The starting design was an antibody Fv set against SH2 domain-containing protein 1A. Its heavy-chain CDR3 lay along a target strand, the other heavy-chain loops gathered around a neighbouring target loop, and the light chain covered the adjoining surface. All structures and outcomes described here came from computation, and none was measured in an assay.

Target sequence: MEKVSVYHGNISREMGEKLLSDAGKDGSYLLRDSETMPGMYCLCVLHKNLVYTYRVHQTSTGSWTAEAAPGVTRRLFRKVQNLISAYEKPNQGIATHLQHPVERTVTKIV

Starting design: VH: EVQLVESGGGVVQPGGSLRLSCAVSGFNFSEAAMHWVRQAPGKGLDWVSLISAGGDNIYYADSVKGRFTISRDSSKNSLYLQMNSLRTEDTALYYCAKHNYGQYSSGYRGIAIWGQGTMVTVSS VL: DIQMTQSPSSLSASVGDRVTITCRASQSVEFYLNWYQQKPGKAPKLLIYVANRLQSGVPSRFSGSGSGTDFTLTISSLQPEDFATYYCQQAWNYPYTFGPGTKVDIK

This is the structural model for those sequences.
Amino acid sequence: MEKVSVYHGNISREMGEKLLSDAGKDGSYLLRDSETMPGMYCLCVLHKNLVYTYRVHQTSTGSWTAEAAPGVTRRLFRKVQNLISAYEKPNQGIATHLQHPVERTVTKIV
Amino acid sequence: EVQLVESGGGVVQPGGSLRLSCAVSGFNFSEAAMHWVRQAPGKGLDWVSLISAGGDNIYYADSVKGRFTISRDSSKNSLYLQMNSLRTEDTALYYCAKHNYGQYSSGYRGIAIWGQGTMVTVSS
Amino acid sequence: DIQMTQSPSSLSASVGDRVTITCRASQSVEFYLNWYQQKPGKAPKLLIYVANRLQSGVPSRFSGSGSGTDFTLTISSLQPEDFATYYCQQAWNYPYTFGPGTKVDIK
């Protein structure tokens, strides 16, 4: 997870939304920790000025999955990068396909 | 107030057909996935079907595949279950239920909103 | 299809007792396991979702635990209103499936 450039760690939901809003382009996206479910992640996507959040986690067998749109069947991926690549394609069961990675800034220290 | 009101149940012979309806109010129906769940008298819960919010994804229990068709009409705020080739084992109270899902969050939260049910009896 | 079993099928207990109900899945459902309470003539009521999350308005005496194939619903101190049938339900894969239920009766 730490090698995933769009992963921002334990930032708040509000901070994630701010980062996406500041990026401002439809299909801007990032990953963060879930505030409510330890060991889970949130894939956050900007679409029509709203942030859509999809739970992502690693299964007990090591595969990665996302809970996409309501009622959409789960897909399993070997790596989180494979998950991201799959959702870069249109019509995969999220609000819009992943288009503009919002990458973590690792050099910002005070 | 959120309400789910089922109708269309009745008594039918084996091989017959029935169409169940569920009138929906109190939430944005176009954004909700919906379930049908049934319960035979004195028996447990039996999941029947789900339709996604957009209508593009539909799933059925194996026992009803090819015989039942779930559909929705967002302009009428209504969910439907067309039941064909009915069998005696389809006799049950049929619940309409809302898939519980955050508006801008993908977290599944079970089925918190259920209707009162409509009774279907299949007997000769 | 993922088959669900529950144990026991029924039990008798007194007010104040600690009650434990188990649910087993035929294959891993990760943490996608929900618990429902149903009283005669009523629609089911969601108690616990995703293994251990308490639904809004559900008393804190209810708790859920487990992951994978084995799950437990616990009522720490049984109350008169808790006499009902309890169902587990997996939401990992379609078709979704319920357990057969556990009836909790007054002793």
């Amino acid at each position: 997870m730490e090698k995933v450039s769009v992963y921002h760690g334990n930032i708040s939901r509000e901070m994630g939304e701010k980062l996406l809003s500041d990026a401002g382009k439809d299909g801007s996206y990032l990953l963060r920790d879930s505030e409510t479910m330890p060991g889970m992640y949130c894939l956050c996507v900007l679409h029509k000025n709203l942030v859509y959040t999809y739970r992502v986690h690693q299964t007990s067998t090591g595969s990665w999955t996302a809970e996409a749109a309501p009622g959409v069947t789960r897909r399993l991926f070997r790596k989180v990068q494979n998950l991201i690549s799959a959702y870069e394609k249109p019509n995969q069961g999220i609000a819009t396909h992943l288009q503009h990675p919002v990458e973590r800034t690792v050099t910002k220290i005070v | 107030e959120v309400q789910l009101v089922e109708s269309g149940g009745g008594v039918v012979q084996p091989g017959g057909s029935l169409r169940l309806s569920c009138a929906v109010s109190g939430f944005n129906f176009s954004e909700a996935a919906m379930h049908w769940v049934r319960q035979a008298p004195g028996k447990g819960l039996d999941w029947v079907s789900l339709i996604s919010a957009g209508g593009d994804n539909i799933y059925y229990a194996d026992s009803v595949k090819g015989r039942f068709t779930i559909s929705r009409d967002s302009s009428k705020n209504s969910l439907y279950l067309q039941m064909n080739s009915l069998r005696t084992e389809d006799t049950a109270l049929y619940y309409c239920a809302k898939h519980n899902y955050g508006q801008y969050s993908s977290g599944y939260r079970g089925i918190a909103i259920w209707g009162q049910g409509t009774m279907v009896t299949v007997s000769s | 299809d993922i088959q669900m079993t529950q144990s026991p099928s029924s039990l008798s207990a007194s007010v104040g007792d600690r009650v434990t109900i188990t649910c087993r899945a035929s294959q891993s459902v990760e943490f996608y396991l929900n618990w429902y309470q149903q009283k005669p003539g009523k629609a089911p009521k969601l108690l616990i979702y995703v293994a251990n999350r308490l639904q809004s308005g559900v008393p804190s005496r209810f708790s859920g635990s487990g992951s994978g194939t084995d799950f437990t619903l616990t009522i720490s101190s049984l109350q008169p209103e808790d006499f009902a049938t309890y169902y587990c339900q997996q939401a990992w894969n379609y078709p979704y499936t319920f357990g057969p239920g556990t009836k909790v009766d007054i002793k």

Binder residues carry the prefix H: or L: for the heavy or light chain and are numbered sequentially along each chain; unprefixed residues belong to the target. H:Tyr104 and H:Ser106 paired backbone to backbone with Thr53, while H:Ala33, H:His99 and H:Tyr101 surrounded Pro70. In the light chain, L:Glu30 hydrogen-bonded to Ser60, L:Phe31 rested on Met37 and Met40, L:Tyr32 engaged His57 and Glu67, and L:Trp92 lay against Thr59 and Arg74. This was the first working design.

On the prediction, H:Gly54Asn would make binding no different. Neither residue held a steady contact with the target from this CDR2 position, so the added amide apparently had nothing to engage. The working design was unchanged.

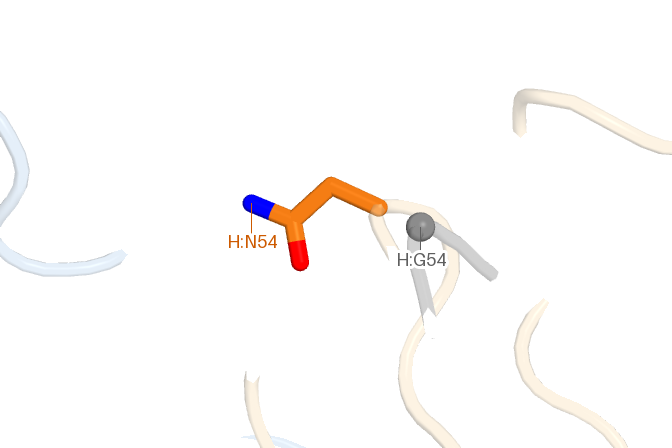
H:Gly54Asn, with no target residue near enough to draw; in the close-ups, old side chains are gray, new ones orange and target residues blue. The close-ups each come from a single predicted structure, whose polar contacts are dashed; only those that persist from model to model count as bonds in the text.

Edited by H:Ser52His + H:Gly107Ser, the binder was expected to bind less strongly. H:Ser52 had grazed Pro70 and Gly71, and H:Gly107 had just reached Arg55 and Glu67. The variant could not be placed reliably on the target. Both replacements added bulk near the interface, so crowding was plausible, but neither could be singled out.

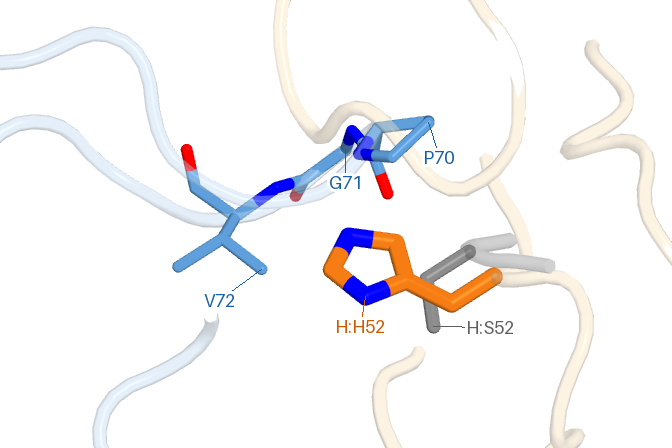
H:Ser52His beside Pro70, Gly71 and Val72, with the variant laid onto the earlier pose.

The predicted affinity of the L:Glu30Leu variant came out far behind the working design. The CDR1 glutamate had leaned on Thr59 and hydrogen-bonded to both the backbone and side chain of Ser60. With leucine, no dependable binding arrangement emerged. A hydrocarbon side chain cannot accept hydrogen bonds, which suggested that this polar attachment helped to position the light chain.

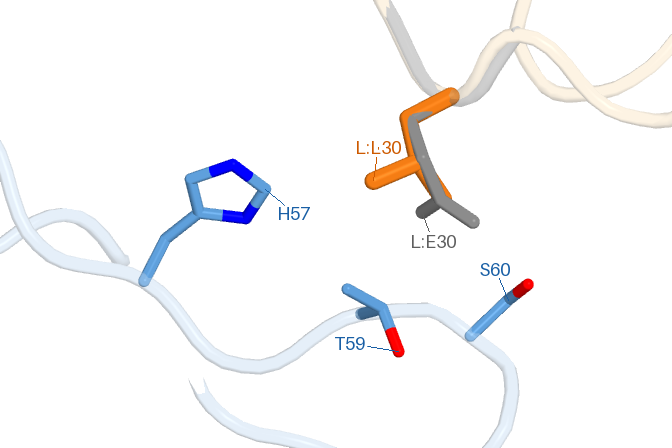
L:Glu30Leu near His57, Thr59 and Ser60, with the variant laid onto the earlier pose.

Together, H:Tyr101Phe + L:Ser28Trp + L:Ala91Ser disfavored binding in the model. Previously, H:Tyr101 had covered Pro70, L:Ser28 had brushed Ser60, and the backbone of L:Ala91 had bonded to Arg74. The variant's placement was uncertain, leaving the lost hydroxyl, the bulky indole and the new serine all possible causes.

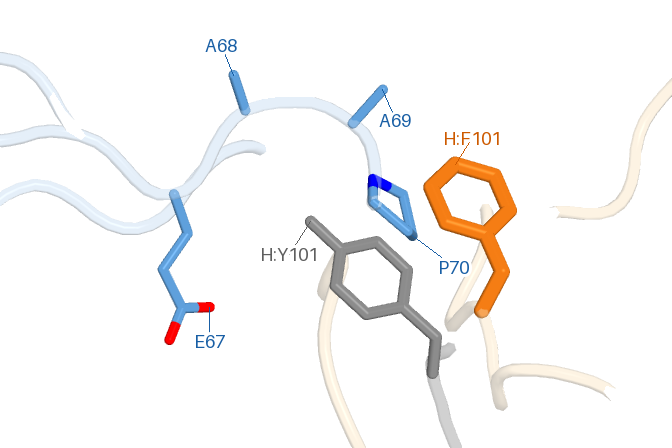
H:Tyr101Phe with Glu67, Ala68, Ala69 and Pro70.

The interaction made by H:Tyr108Ala + L:Arg53Ile + L:Tyr94Asp was predicted to keep about the strength of the working design. Alanine preserved the backbone bond from H:108 to Glu67, and aspartate, like tyrosine, touched Gly71 and bonded to its backbone. Isoleucine exchanged a hydrogen bond to the Thr36 backbone for packing on Met37. The pose shifted, with H:Leu50 meeting Pro70 as H:Ala33 and H:Tyr101 left it. Gains and losses seemed to balance, and the variant was not kept.

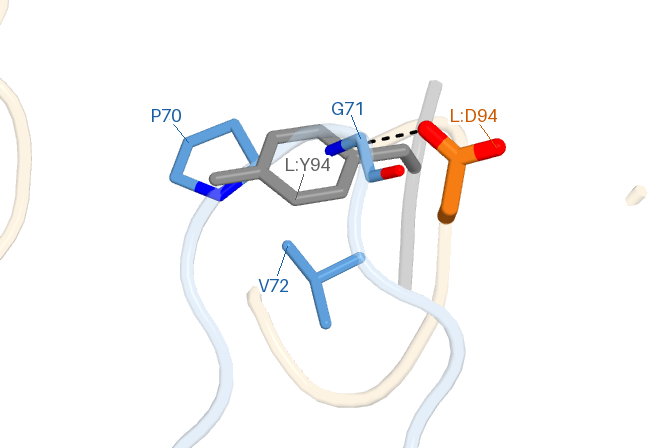
L:Tyr94Asp beside Pro70, Gly71 and Val72, with the old binder laid onto the new pose.

By the calculation, L:Ser28Thr + L:Glu30Leu would make binding much weaker. Both original residues had faced Ser60, although only the glutamate bonded to it, and the complex again lacked a trustworthy arrangement. The leucine had done comparable harm alone, so it probably accounted for the loss, and threonine offered no evident rescue.

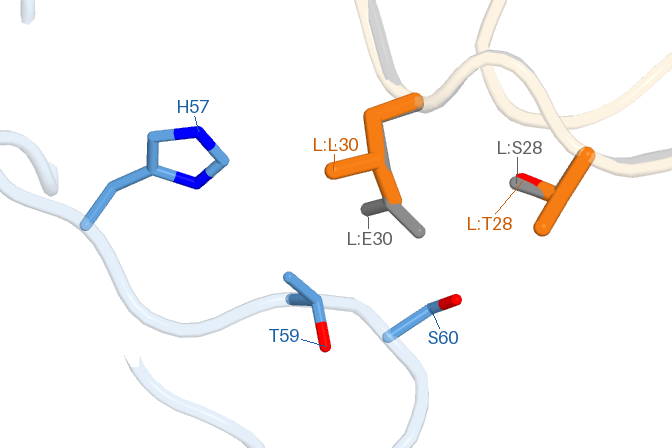
L:Glu30Leu + L:Ser28Thr near His57, Thr59 and Ser60, with the variant laid onto the earlier pose.

With H:Gly54Asn + H:Tyr101Trp + H:Ser106Gln, the binder was predicted to bind far more strongly. Where tyrosine had touched only Pro70, the broader tryptophan ring spread across Glu67, Ala69 and Pro70. H:Gln106 gave up serine's bond to the Glu67 backbone, but it extended the backbone pairing from Thr53 to Arg55 and packed against Thr53 as well as Tyr54. H:Asn54 remained out of contact and had been neutral alone, so the gain probably came from CDR3, though the share of each replacement there was unknown. This variant became the working design.

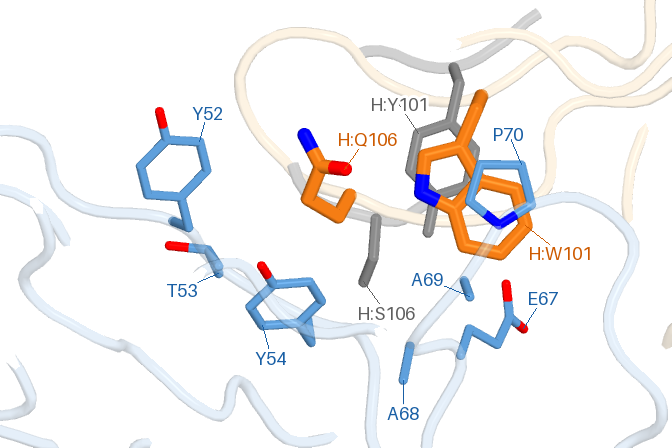
H:Ser106Gln and H:Tyr101Trp against Tyr52 to Tyr54 and Glu67 to Pro70.

Within heavy-chain CDR3, H:Tyr108Ser + H:Ala112Gly had a neutral influence on modelled binding. Serine retained the backbone bond to Glu67, which required no aromatic ring, and H:112 made no steady contact in either form. Hydrogen bonds from L:Tyr32 to Glu67 and from L:Arg53 to Thr36 disappeared without evident cost. The pair was not adopted.

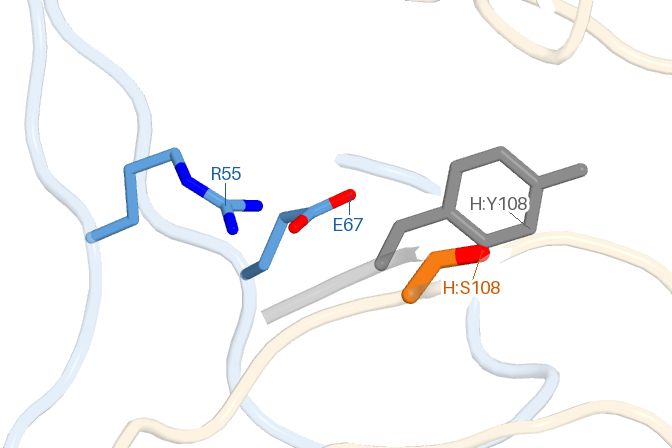
H:Tyr108Ser beside Arg55 and Glu67.

The computed affinity of the L:Ser28Asn + L:Arg53Ile variant came out behind the working design. Asparagine turned a glancing contact with Ser60 into a hydrogen bond, and L:Val50 gained packing on Met37. Isoleucine kept arginine's contact with Met37 but could not bond to the Thr36 backbone. That bond had vanished in neutral variants too, so the contacts did not fully explain the decline.

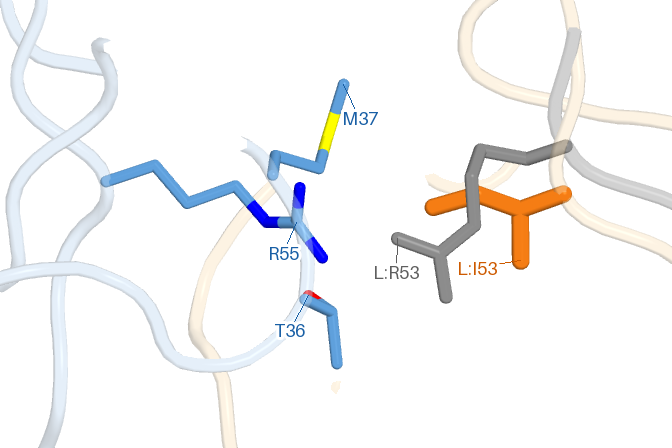
L:Arg53Ile with Thr36, Met37 and Arg55.

The interaction made by H:Asn57Met + L:Val50Trp + L:Tyr94His lost much of its predicted strength against the working design. Methionine touched Val72 as asparagine had. Tryptophan pressed on Met37 and Arg55, where valine had only skimmed Met37, and histidine kept the bond to Gly71 while adding packing on Pro70 and Gly71. Meanwhile H:Leu50 moved from Gly71 to Pro70, and H:Tyr59 lost its bond to the Thr73 backbone. More contact had not meant a better fit; the indole may have been too large, but no cause was isolated.

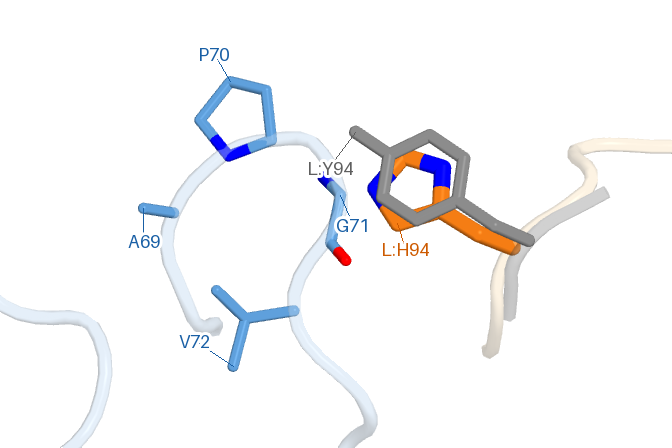
L:Tyr94His beside Ala69 to Val72, with the old binder laid onto the new pose.

On the prediction, H:Glu31Lys + H:Tyr108Ser would make binding stronger. In CDR1, glutamate had lightly touched Pro70, whereas lysine had no steady partner. The backbone of H:Ser108 now bonded to Arg55 as well as Glu67. CDR2 also resettled: H:Leu50 met Pro70, and H:Asn57 and H:Tyr59 turned from Val72 and Thr73 toward Gly71. The serine had brought no gain alongside H:Ala112Gly, so the charge reversal may have contributed indirectly, but it was never tried alone. Both replacements entered the working design.

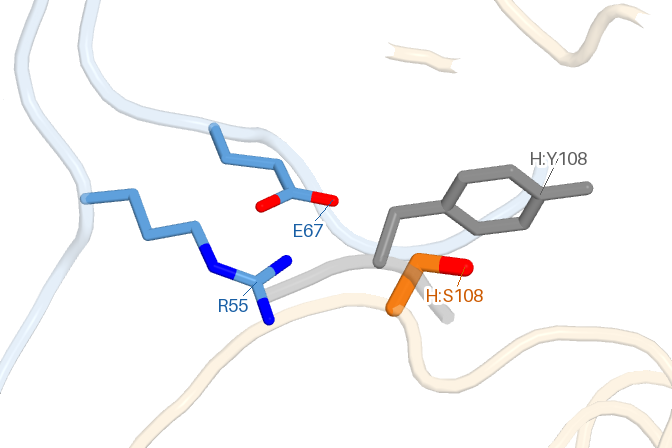
H:Tyr108Ser with Arg55 and Glu67.

Edited by H:Ser108Trp, the binder was expected to bind far less strongly. Tryptophan packed on Glu67 and kept the backbone bond to it, but the bond to Arg55 was lost, as were the pairing of H:Tyr104 with Thr53 and the packing of L:Glu30 on Ser60. New light-chain contacts with Arg74 did not compensate. Since alanine, serine and tyrosine had all been accommodated here, the larger fused ring probably pushed CDR3 off its strand pairing.

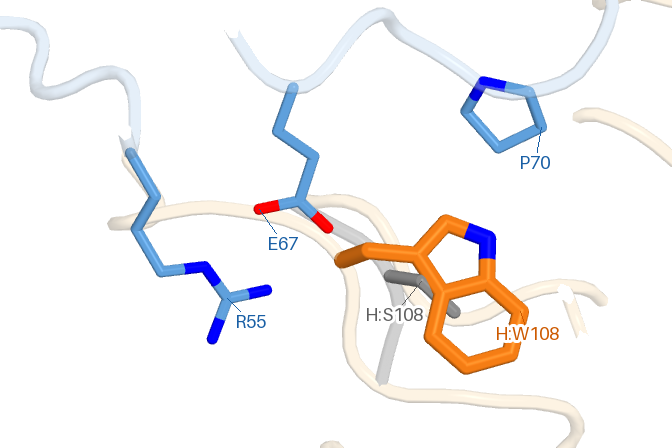
H:Ser108Trp among Arg55, Glu67 and Pro70.

The modelled affinity of the L:Phe31Asn + L:Tyr32Arg variant came out far behind the working design. Phenylalanine had given Met37 and Met40 a nonpolar partner, while tyrosine had bonded to His57 and rested on it and Glu67. Without these rings, the model found no convincing placement. Lost packing was a likely cause, perhaps compounded by a positive charge near Arg74, although the two replacements were not separated.

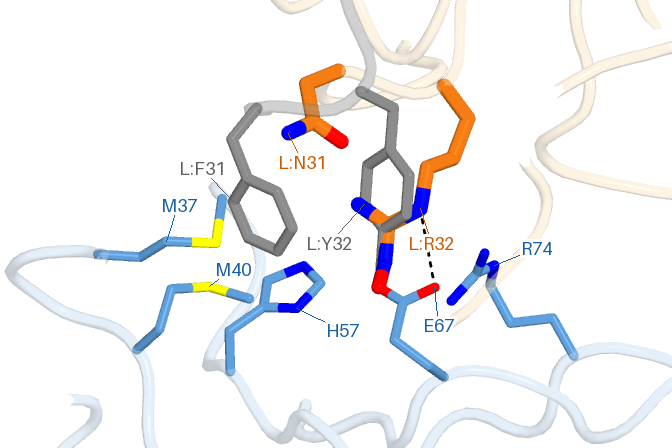
L:Tyr32Arg and L:Phe31Asn with Met37, Met40, His57, Glu67 and Arg74.

Within heavy-chain CDR3, H:Tyr104Arg favored predicted binding. Arginine preserved the backbone pairing with Thr53 and the packing on Leu50, which its aliphatic stem could supply, but gave up contact with Tyr52. At Met37, L:Asn52 took over from L:Val50. No new salt bridge appeared, and the contacts left the gain unexplained. The replacement was carried forward.

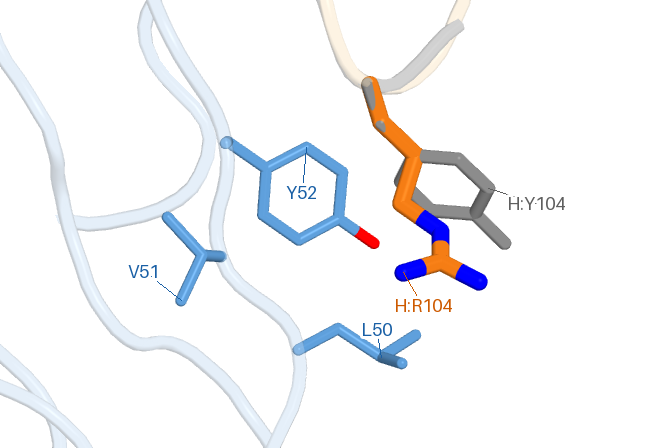
H:Tyr104Arg beside Leu50, Val51 and Tyr52.

The best design thus carried H:Glu31Lys + H:Gly54Asn + H:Tyr101Trp + H:Tyr104Arg + H:Ser106Gln + H:Tyr108Ser, with the light chain unchanged. Its interface was modelled with confidence, and its predicted binding was far stronger than that of the starting design.

Final design: VH: EVQLVESGGGVVQPGGSLRLSCAVSGFNFSKAAMHWVRQAPGKGLDWVSLISANGDNIYYADSVKGRFTISRDSSKNSLYLQMNSLRTEDTALYYCAKHNWGQRSQGSRGIAIWGQGTMVTVSS VL: DIQMTQSPSSLSASVGDRVTITCRASQSVEFYLNWYQQKPGKAPKLLIYVANRLQSGVPSRFSGSGSGTDFTLTISSLQPEDFATYYCQQAWNYPYTFGPGTKVDIK

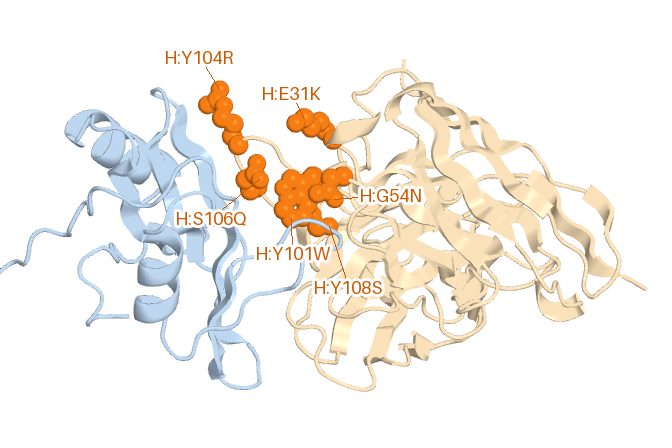
The final complex, with the target pale blue, the binder pale orange and the side chains that differ from the start as orange spheres.

Against this target, the predictions favored a heavy-chain CDR3 whose backbone bonded to Thr53, Arg55 and Glu67. The preferred combination placed a broad aromatic ring at H:101 over Glu67 to Pro70, arginine at H:104 beside Leu50, glutamine at H:106 against Tyr54, and a small serine at H:108. In the light chain, they favored keeping a hydrogen-bond acceptor at L:30 for Ser60 and the aromatic pair at L:31 and L:32 for the methionines and His57. L:Trp92, against Arg74, was a steady part of the interface but was never varied. The clearest things to avoid were leucine at L:30, tryptophan at H:108 and replacing both CDR1 rings with polar side chains. Added bulk at H:52, H:107 or L:50 was also suspect, though it was tried only in combinations.